User: The target is a DJ-1/PfpI domain-containing protein from Candidatus Nanopusillus sp.

Target sequence: MILLFCGQIKFMNLILIPRRGFFDEDLLNLAEIINQRFFIATKNREIAIGKYGTRVIPDFSIYEILKSTINAFDNLFIIADEGWKDLYDTDTKTLIARFSVYPRKIFAISLAPILLAKSGFLSGKIATYNNKDFPEYEKLFMKYGVRLVDFPVFKHENIITCKGRETLPLIKKYL

Starting minibinder: MEIILRRIDSNGDEIIVTVDLDRRVVFINSDGLVTTIELANEERFNSFVERLKRRYEVIGVRRRSRRR

The two are predicted to dock like this:
């Protein structure tokens, strides 16, 4: 598909969620405010279920994105609460690395910033996260060398971190 | 019953959303791949549909008496 259209690549949004342990309204709010087409991935193309029962049938696995479709996407959005742990692996780190290169952007919402931190993408950088619901993660961010700020959204180069919940719409200025 | 929503994205591309009111399912489809979101309860579903109507234009309403 992309080879047939290599002269004009349409930039789209990729949303990565874990199969469990994400806040439903973070996803629904993001789906409402995104200005361009988006598709949803889970690690292994599992059906995802949010903490309040929202079922999502994903479009892709991470492997499928890495193998054939990465060039179609401009932005990566990662939404996770406790489910960030299920996303942590080599393929996810490779995906994050591909989006960490300008002009692509990464948006990490709620606890997703800790996934970036553990994967080595926030060391020495300024970030925020959902410290209201997950205050116990503050020490872990410090262990990974992250400089935490208490702003609802913070942009450090091409990485945008966001507390999520009612603050999620504030990312619109970076879309 | 289905509600059909449409908007033009920032690239000028059409995004079509179909809302299945009977199954409480939202189908997001702008290029032939269908992203499916099924809401667990009626209140959350209705809230999400009303939020989508603020961004999208309703272009159709269809009865679902049989499958297409």
């Amino acid at each position: 598909m992309i080879l047939l259209f290599c002269g004009q690549i349409k930039f789209m949004n990729l949303i990565l969620i874990p199969r469990r342990g994400f806040f439903d309204e973070d996803l629904l709010n993001l789906a409402e405010i995104i200005n361009q087409r988006f598709f949803i991935a889970t690690k292994n193309r599992e059906i995802a279920i949010g903490k309040y029962g929202t079922r999502v049938i994903p479009d892709f696995s991470i492997y499928e994105i890495l193998k054939s479709t990465i060039n179609a996407f401009d932005n990566l959005f990662i939404i996770a609460d406790e489910g960030w742990k299920d996303l942590y692996d080599t393929d996810t780190k490779t995906l994050i690395a591909r989006f960490s290169v300008y002009p692509r952007k990464i948006f990490a919402i709620s606890l997703a910033p800790i996934l970036l931190a553990k994967s080595g993408f926030l060391s020495g950088k300024i970030a925020t996260y959902n410290n209201k619901d997950f205050p116990e993660y503050e020490k872990l961010f410090m262990k990974y060398g992250v400089r935490l700020v208490d702003f609802p959204v913070f942009k450090h180069e091409n990485i945008i971190t966001c507390k999520g919940r009612e603050t999620l719409p504030l990312i619109k200025k970076y879309l | 019953m289905e509600i059909i929503l449409r908007r033009i994205d920032s690239n000028g591309d059409e995004i079509i959303v179909t809302v299945d009111l009977d199954r409480r399912v939202v189908f997001i489809n702008s290029d032939g791949l269908v992203t499916t979101i099924e809401l667990a309860n009626e209140e959350r579903f209705n809230s999400f549909v009303e939020r989508l109507k603020r961004r999208y234009e309703v272009i159709g309403v269809r009865r679902r008496s049989r499958r297409r």

Reply: All structures and effects discussed here come from computation, not from experiment.

User: After changing L to I at position 39 of the binder, does predicted binding go down?

Reply: No, it goes up greatly, and this variant becomes the current lead. On the binder's fourth strand, L39 touches target L28 and T54, while I39 keeps only L28. Binder R44 also gains contact with target E25 and L28. Isoleucine favors strands and may seat this nonpolar patch better.

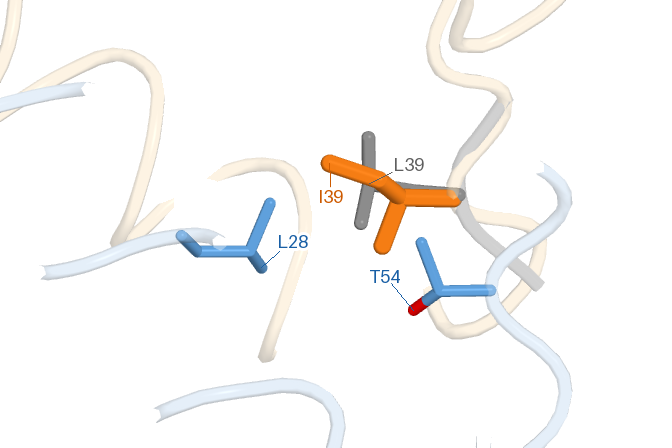
L to I at position 39 beside target L28 and T54, with the old side chain gray, the new one orange and target residues blue. Here and below, any dashes link polar atoms that lie close in one sampled model; the description keeps to bonds found in a majority of the models.

User: Is predicted binding worse or better with R to N at position 7?

Reply: Worse. R7, on the first strand, hydrogen bonds to the backbone of target I34, whereas the shorter asparagine finds no lasting partner. Binder salt bridges to target R37 and E32 also disappear, so the cost may extend beyond that one bond.

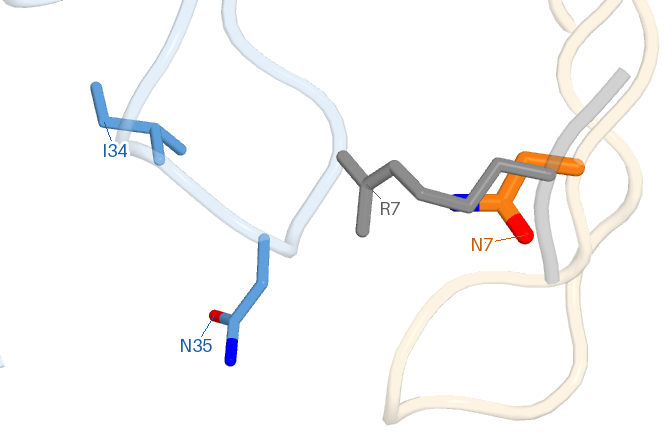
R to N at position 7, with target I34 and N35.

User: Describe the predicted effect of I to T at position 39.

Reply: Predicted affinity falls sharply. Threonine touches and hydrogen bonds to target T54 but gives up L28. Since it branches like isoleucine, branching alone seems insufficient, and nonpolar contact with target L28 probably matters more than the new bond.

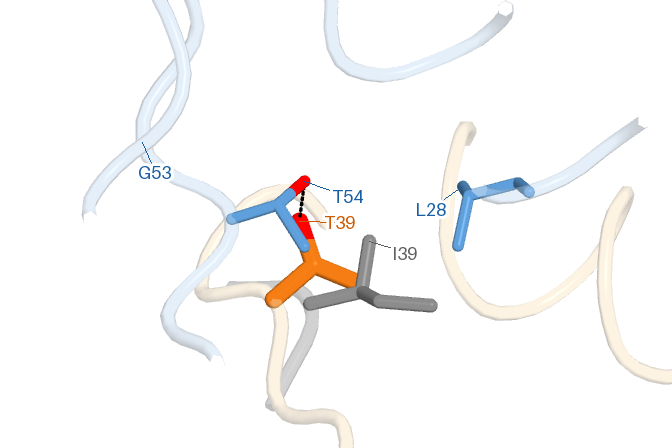
I to T at position 39, with target L28, G53 and T54.

User: Does L to I at position 33 improve predicted affinity?

Reply: Yes, it improves, making this the current lead. On the fourth strand, isoleucine keeps leucine's contact with target F39 and adds one with D59. Its compact, branched shape may suit both the strand and this surface.

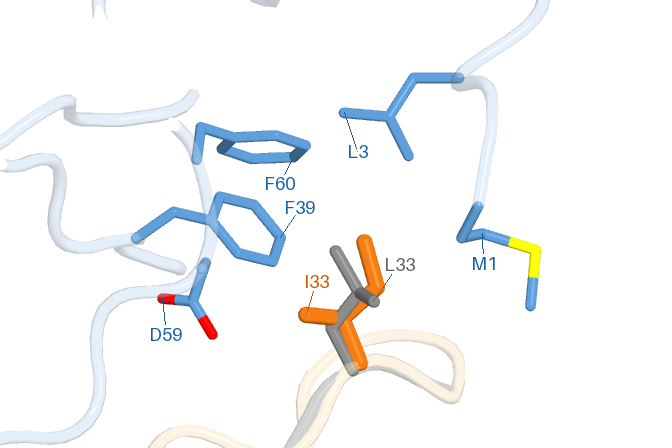
L to I at position 33, with target M1, L3, F39, D59 and F60.

User: Relative to the current lead, is a variant with S to D at position 10 and D to F at position 13 tighter or looser?

Reply: Tighter in the prediction, so both changes carry forward. In the binder's loop, D10 retains serine's backbone pairing with target N35 and trades a hydrogen bond to Q36 for bonding and packing with N35. On the second strand, F13 lies against target R37 as aspartate did, and an aromatic ring can suit arginine's flat, charged end. Binder R7 and N11 lose bonds to the target backbone, while binder R55 gains one. Neither change can be credited alone.

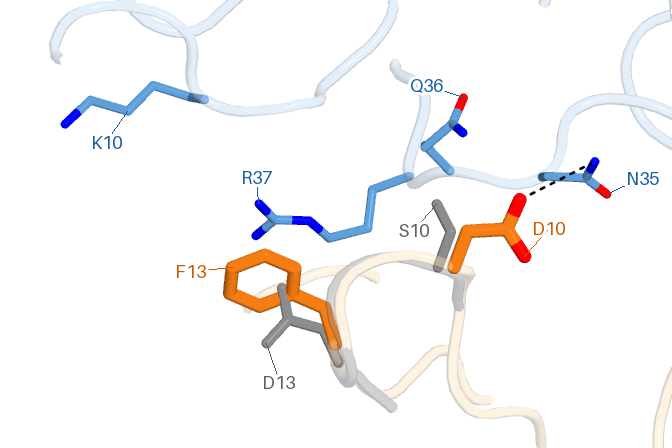
S to D at position 10 and D to F at position 13, with target K10, N35, Q36 and R37.

User: After I to F at position 33, does predicted binding go down?

Reply: Yes, it does. The ring still meets target F39 but exchanges D59 for F60, and binder R55 loses a bond to the target backbone. With both leucine and phenylalanine behind isoleucine, shape appears to count for more than size here.

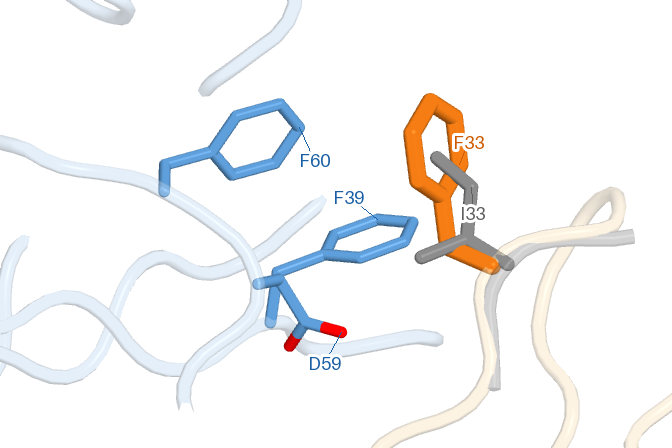
I to F at position 33, with target F39, D59 and F60.

User: Is predicted binding worse or better with R to K at position 55?

Reply: Neither, so the current lead stays. In the binder's helix, R55 rests against target E32 and I33 and bonds to their backbones and to N35, close to the like-charged K172. Lysine loses the packing but bonds to N35 and the backbones of E32 and I34, which may be enough. Binder R7 also replaces binder D10 against target N35.

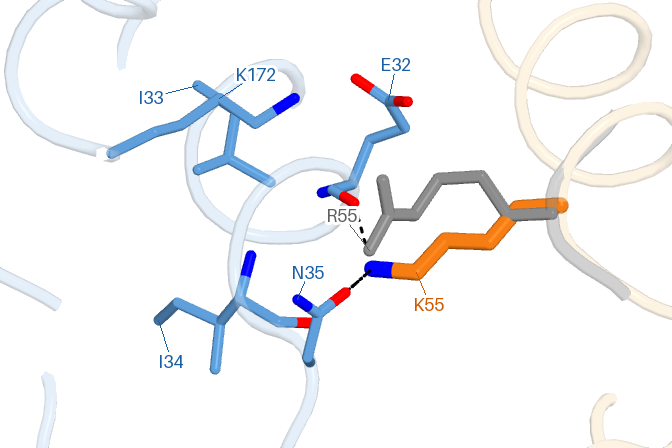
R to K at position 55, with target E32, I33, I34, N35 and K172.

User: Describe the predicted effect of R to N at position 23.

Reply: Predicted affinity holds about steady. Neither residue makes lasting contact with the target from this binder loop, which probably explains the tolerance.

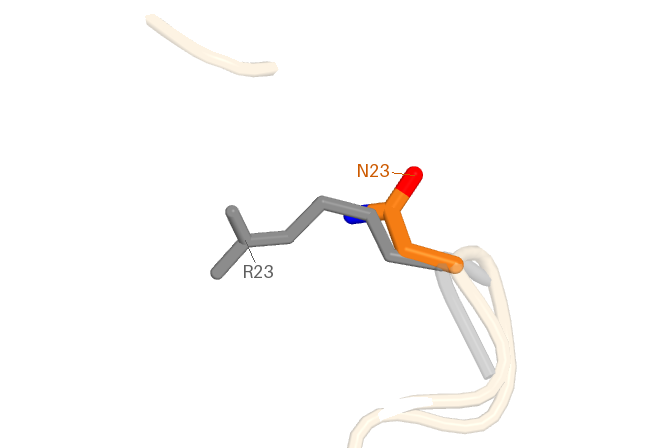
R to N at position 23, with no target residue near enough to draw.

User: Does R to K at position 54 improve predicted affinity?

Reply: No, it is essentially steady. This helix position keeps its positive charge and engages the target with neither side chain.

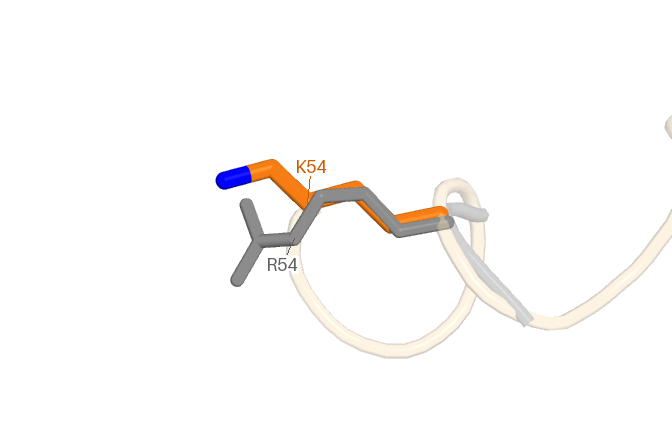
R to K at position 54, with no target residue within drawing range.

User: Against the current lead, is I to P at position 37 tighter or looser?

Reply: Much looser by prediction, and no reliable bound arrangement emerges. Binder I37 only grazes target L28, T54, R55 and V56, but its neighbors T36 and E38 pair with the backbone of target I57 and R55. Proline lacks a backbone NH and may distort the strand carrying that pairing.

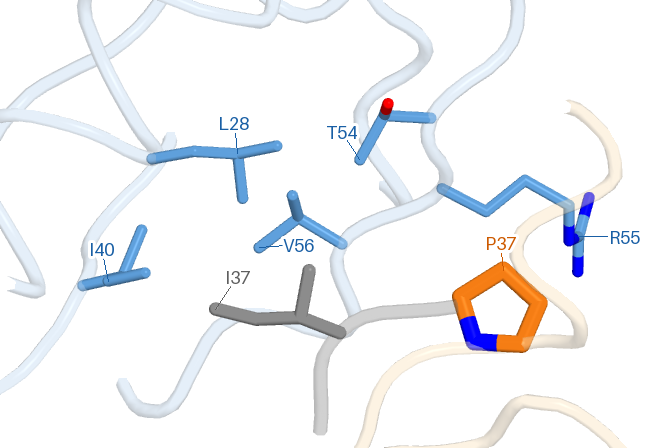
I to P at position 37, overlaid on the earlier design's pose, with target L28, I40, T54, R55 and V56.

User: After S to V at position 30, does predicted binding go down?

Reply: No, it stays about level. Both residues sit against target R37 and F39 from the third strand, suggesting that either small side chain serves.

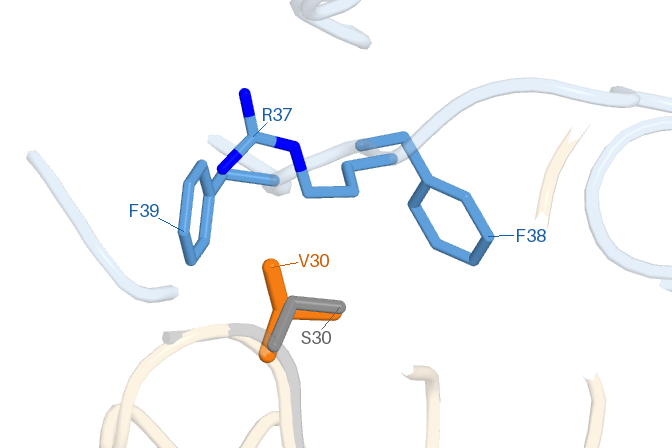
S to V at position 30, with target R37, F38 and F39.

User: Is predicted binding worse or better with N to D at position 11?

Reply: Neither. In the binder's loop, N11 only brushes target F11 and Q36, while aspartate settles against target K10 and Q36. The added negative charge forms no steady salt bridge, which may be why it brings no clear benefit.

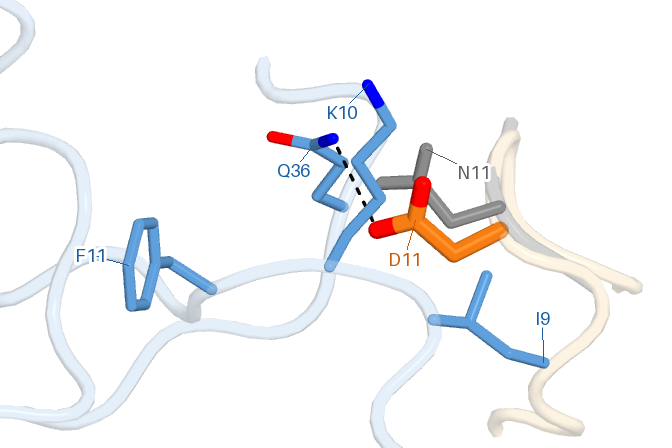
N to D at position 11, with target I9, K10, F11 and Q36.

User: Describe the predicted effect of D to E at position 9 together with I to M at position 28.

Reply: Predicted affinity falls steeply. On the first strand, E9 keeps aspartate's bond to the backbone of target R37 but shifts its packing from Q36 to R37. On the third strand, M28 touches target F38 as isoleucine did. Binder D10 loses its hold on target N35, though that also happens harmlessly with lysine at position 55. The longer, more flexible side chains may fit poorly, but their effects cannot be separated.

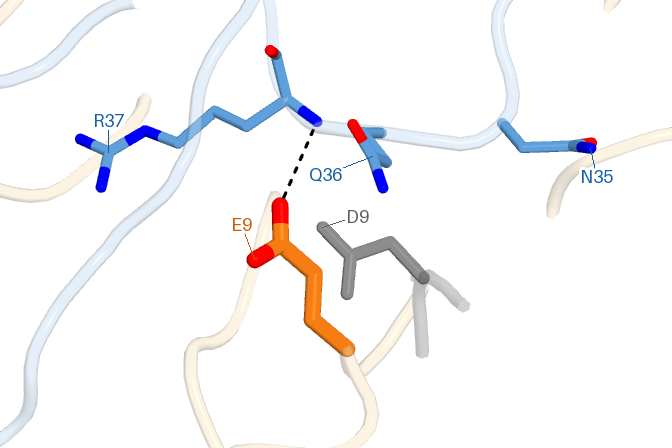
D to E at position 9, with target N35, Q36 and R37.

User: Does N to L at position 11 improve predicted affinity?

Reply: No, it is about the same. Leucine turns a glancing contact with target F11 into nonpolar packing, and binder R7 gains bonds to the target backbone. Binder D9 and D10 lose hydrogen bonds, however, so gains and losses may cancel.

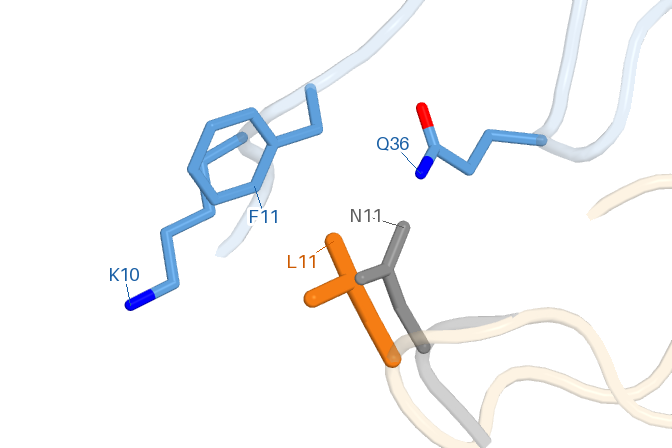
N to L at position 11, with target K10, F11 and Q36.

User: Compared with the current lead, is I to Y at position 15 tighter or looser?

Reply: Far looser in the prediction. On the second strand, I15 rests on target R37. Tyrosine keeps that contact, reaches Q36 and bonds to the R37 backbone, while binder D10 loses a bond to target N35. The contacts do not explain so large a drop, though the ring may crowd the site.

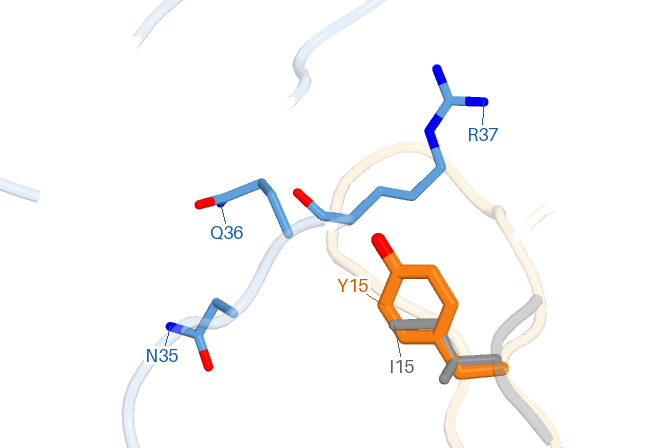
I to Y at position 15, with target N35, Q36 and R37.

User: After E to D at position 38, does predicted binding go down?

Reply: No, it stays roughly level. The shorter acid loses some packing against target R55 but preserves the salt bridge and backbone pairing with it, which seem to be what matters at this strand position.

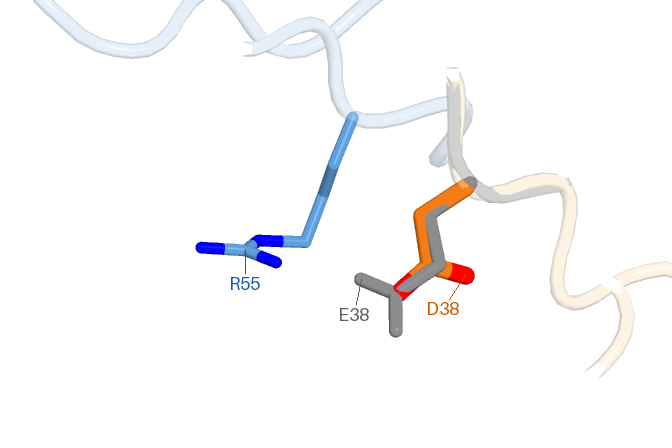
E to D at position 38, with target R55.

User: Is predicted binding worse or better with R to Q at position 44?

Reply: Neither. From the helix, R44 lies against target E25, L28 and Y52 and forms a salt bridge with E25. Glutamine retains only packing with E25. The bridge may be dispensable, or new contacts from binder R7 to target I34 and N35 may compensate.

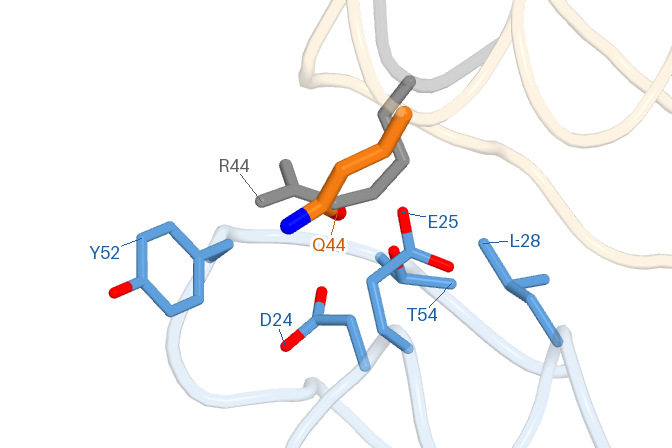
R to Q at position 44, with target D24, E25, L28, Y52 and T54.

User: Describe the predicted effect of I to V at position 15 together with D to G at position 31.

Reply: Predicted affinity falls. Binder I15 and the loop residue D31 both press against target R37, with D31 adding a salt bridge. Valine and glycine hardly reach it. Reduced contact with that arginine is a plausible cause, but neither change is tested alone.

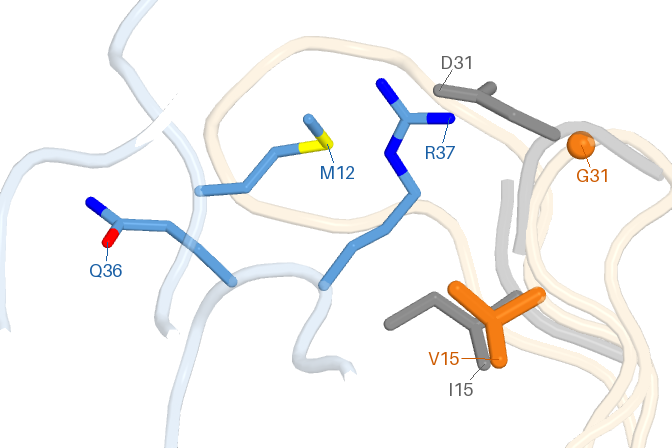
I to V at position 15 and D to G at position 31, with target M12, Q36 and R37.

User: Which design comes out best, and what does this target want?

Reply: The best carries L to I at positions 39 and 33, S to D at position 10 and D to F at position 13. It is predicted to bind far better than the start, with a confidently modelled interface.

Final sequence: MEIILRRIDDNGFEIIVTVDLDRRVVFINSDGIVTTIEIANEERFNSFVERLKRRYEVIGVRRRSRRR

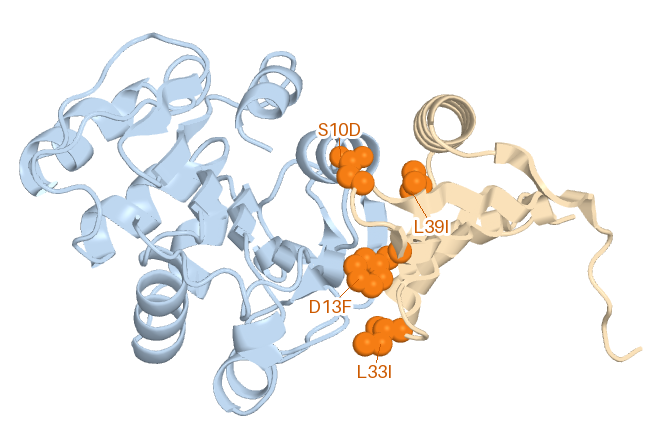
The final complex, with the target pale blue, the binder pale orange and side chains that differ from the start as orange spheres.

The predictions favor an intact fourth binder strand, with T36 and an acid at position 38 pairing with target I57 and R55. They favor isoleucine at binder position 39 against target L28, and at position 33 against target F39 and D59. Around target N35 to R37, they favor binder D10 and F13 as a pair, with D9, I15 and D31 retained.

Binder R7 fares better than asparagine, and position 55 accepts arginine or lysine for bonding to the target backbone. Binder T35, F48 and R51 also line the interface but are untested, while positions 11, 23, 30, 44 and 54 tolerate the changes tried.

The predictions argue against proline at binder position 37, threonine at 39, phenylalanine at 33 and tyrosine at 15, and against lengthening 9 and 28 together or trimming 15 and 31 together.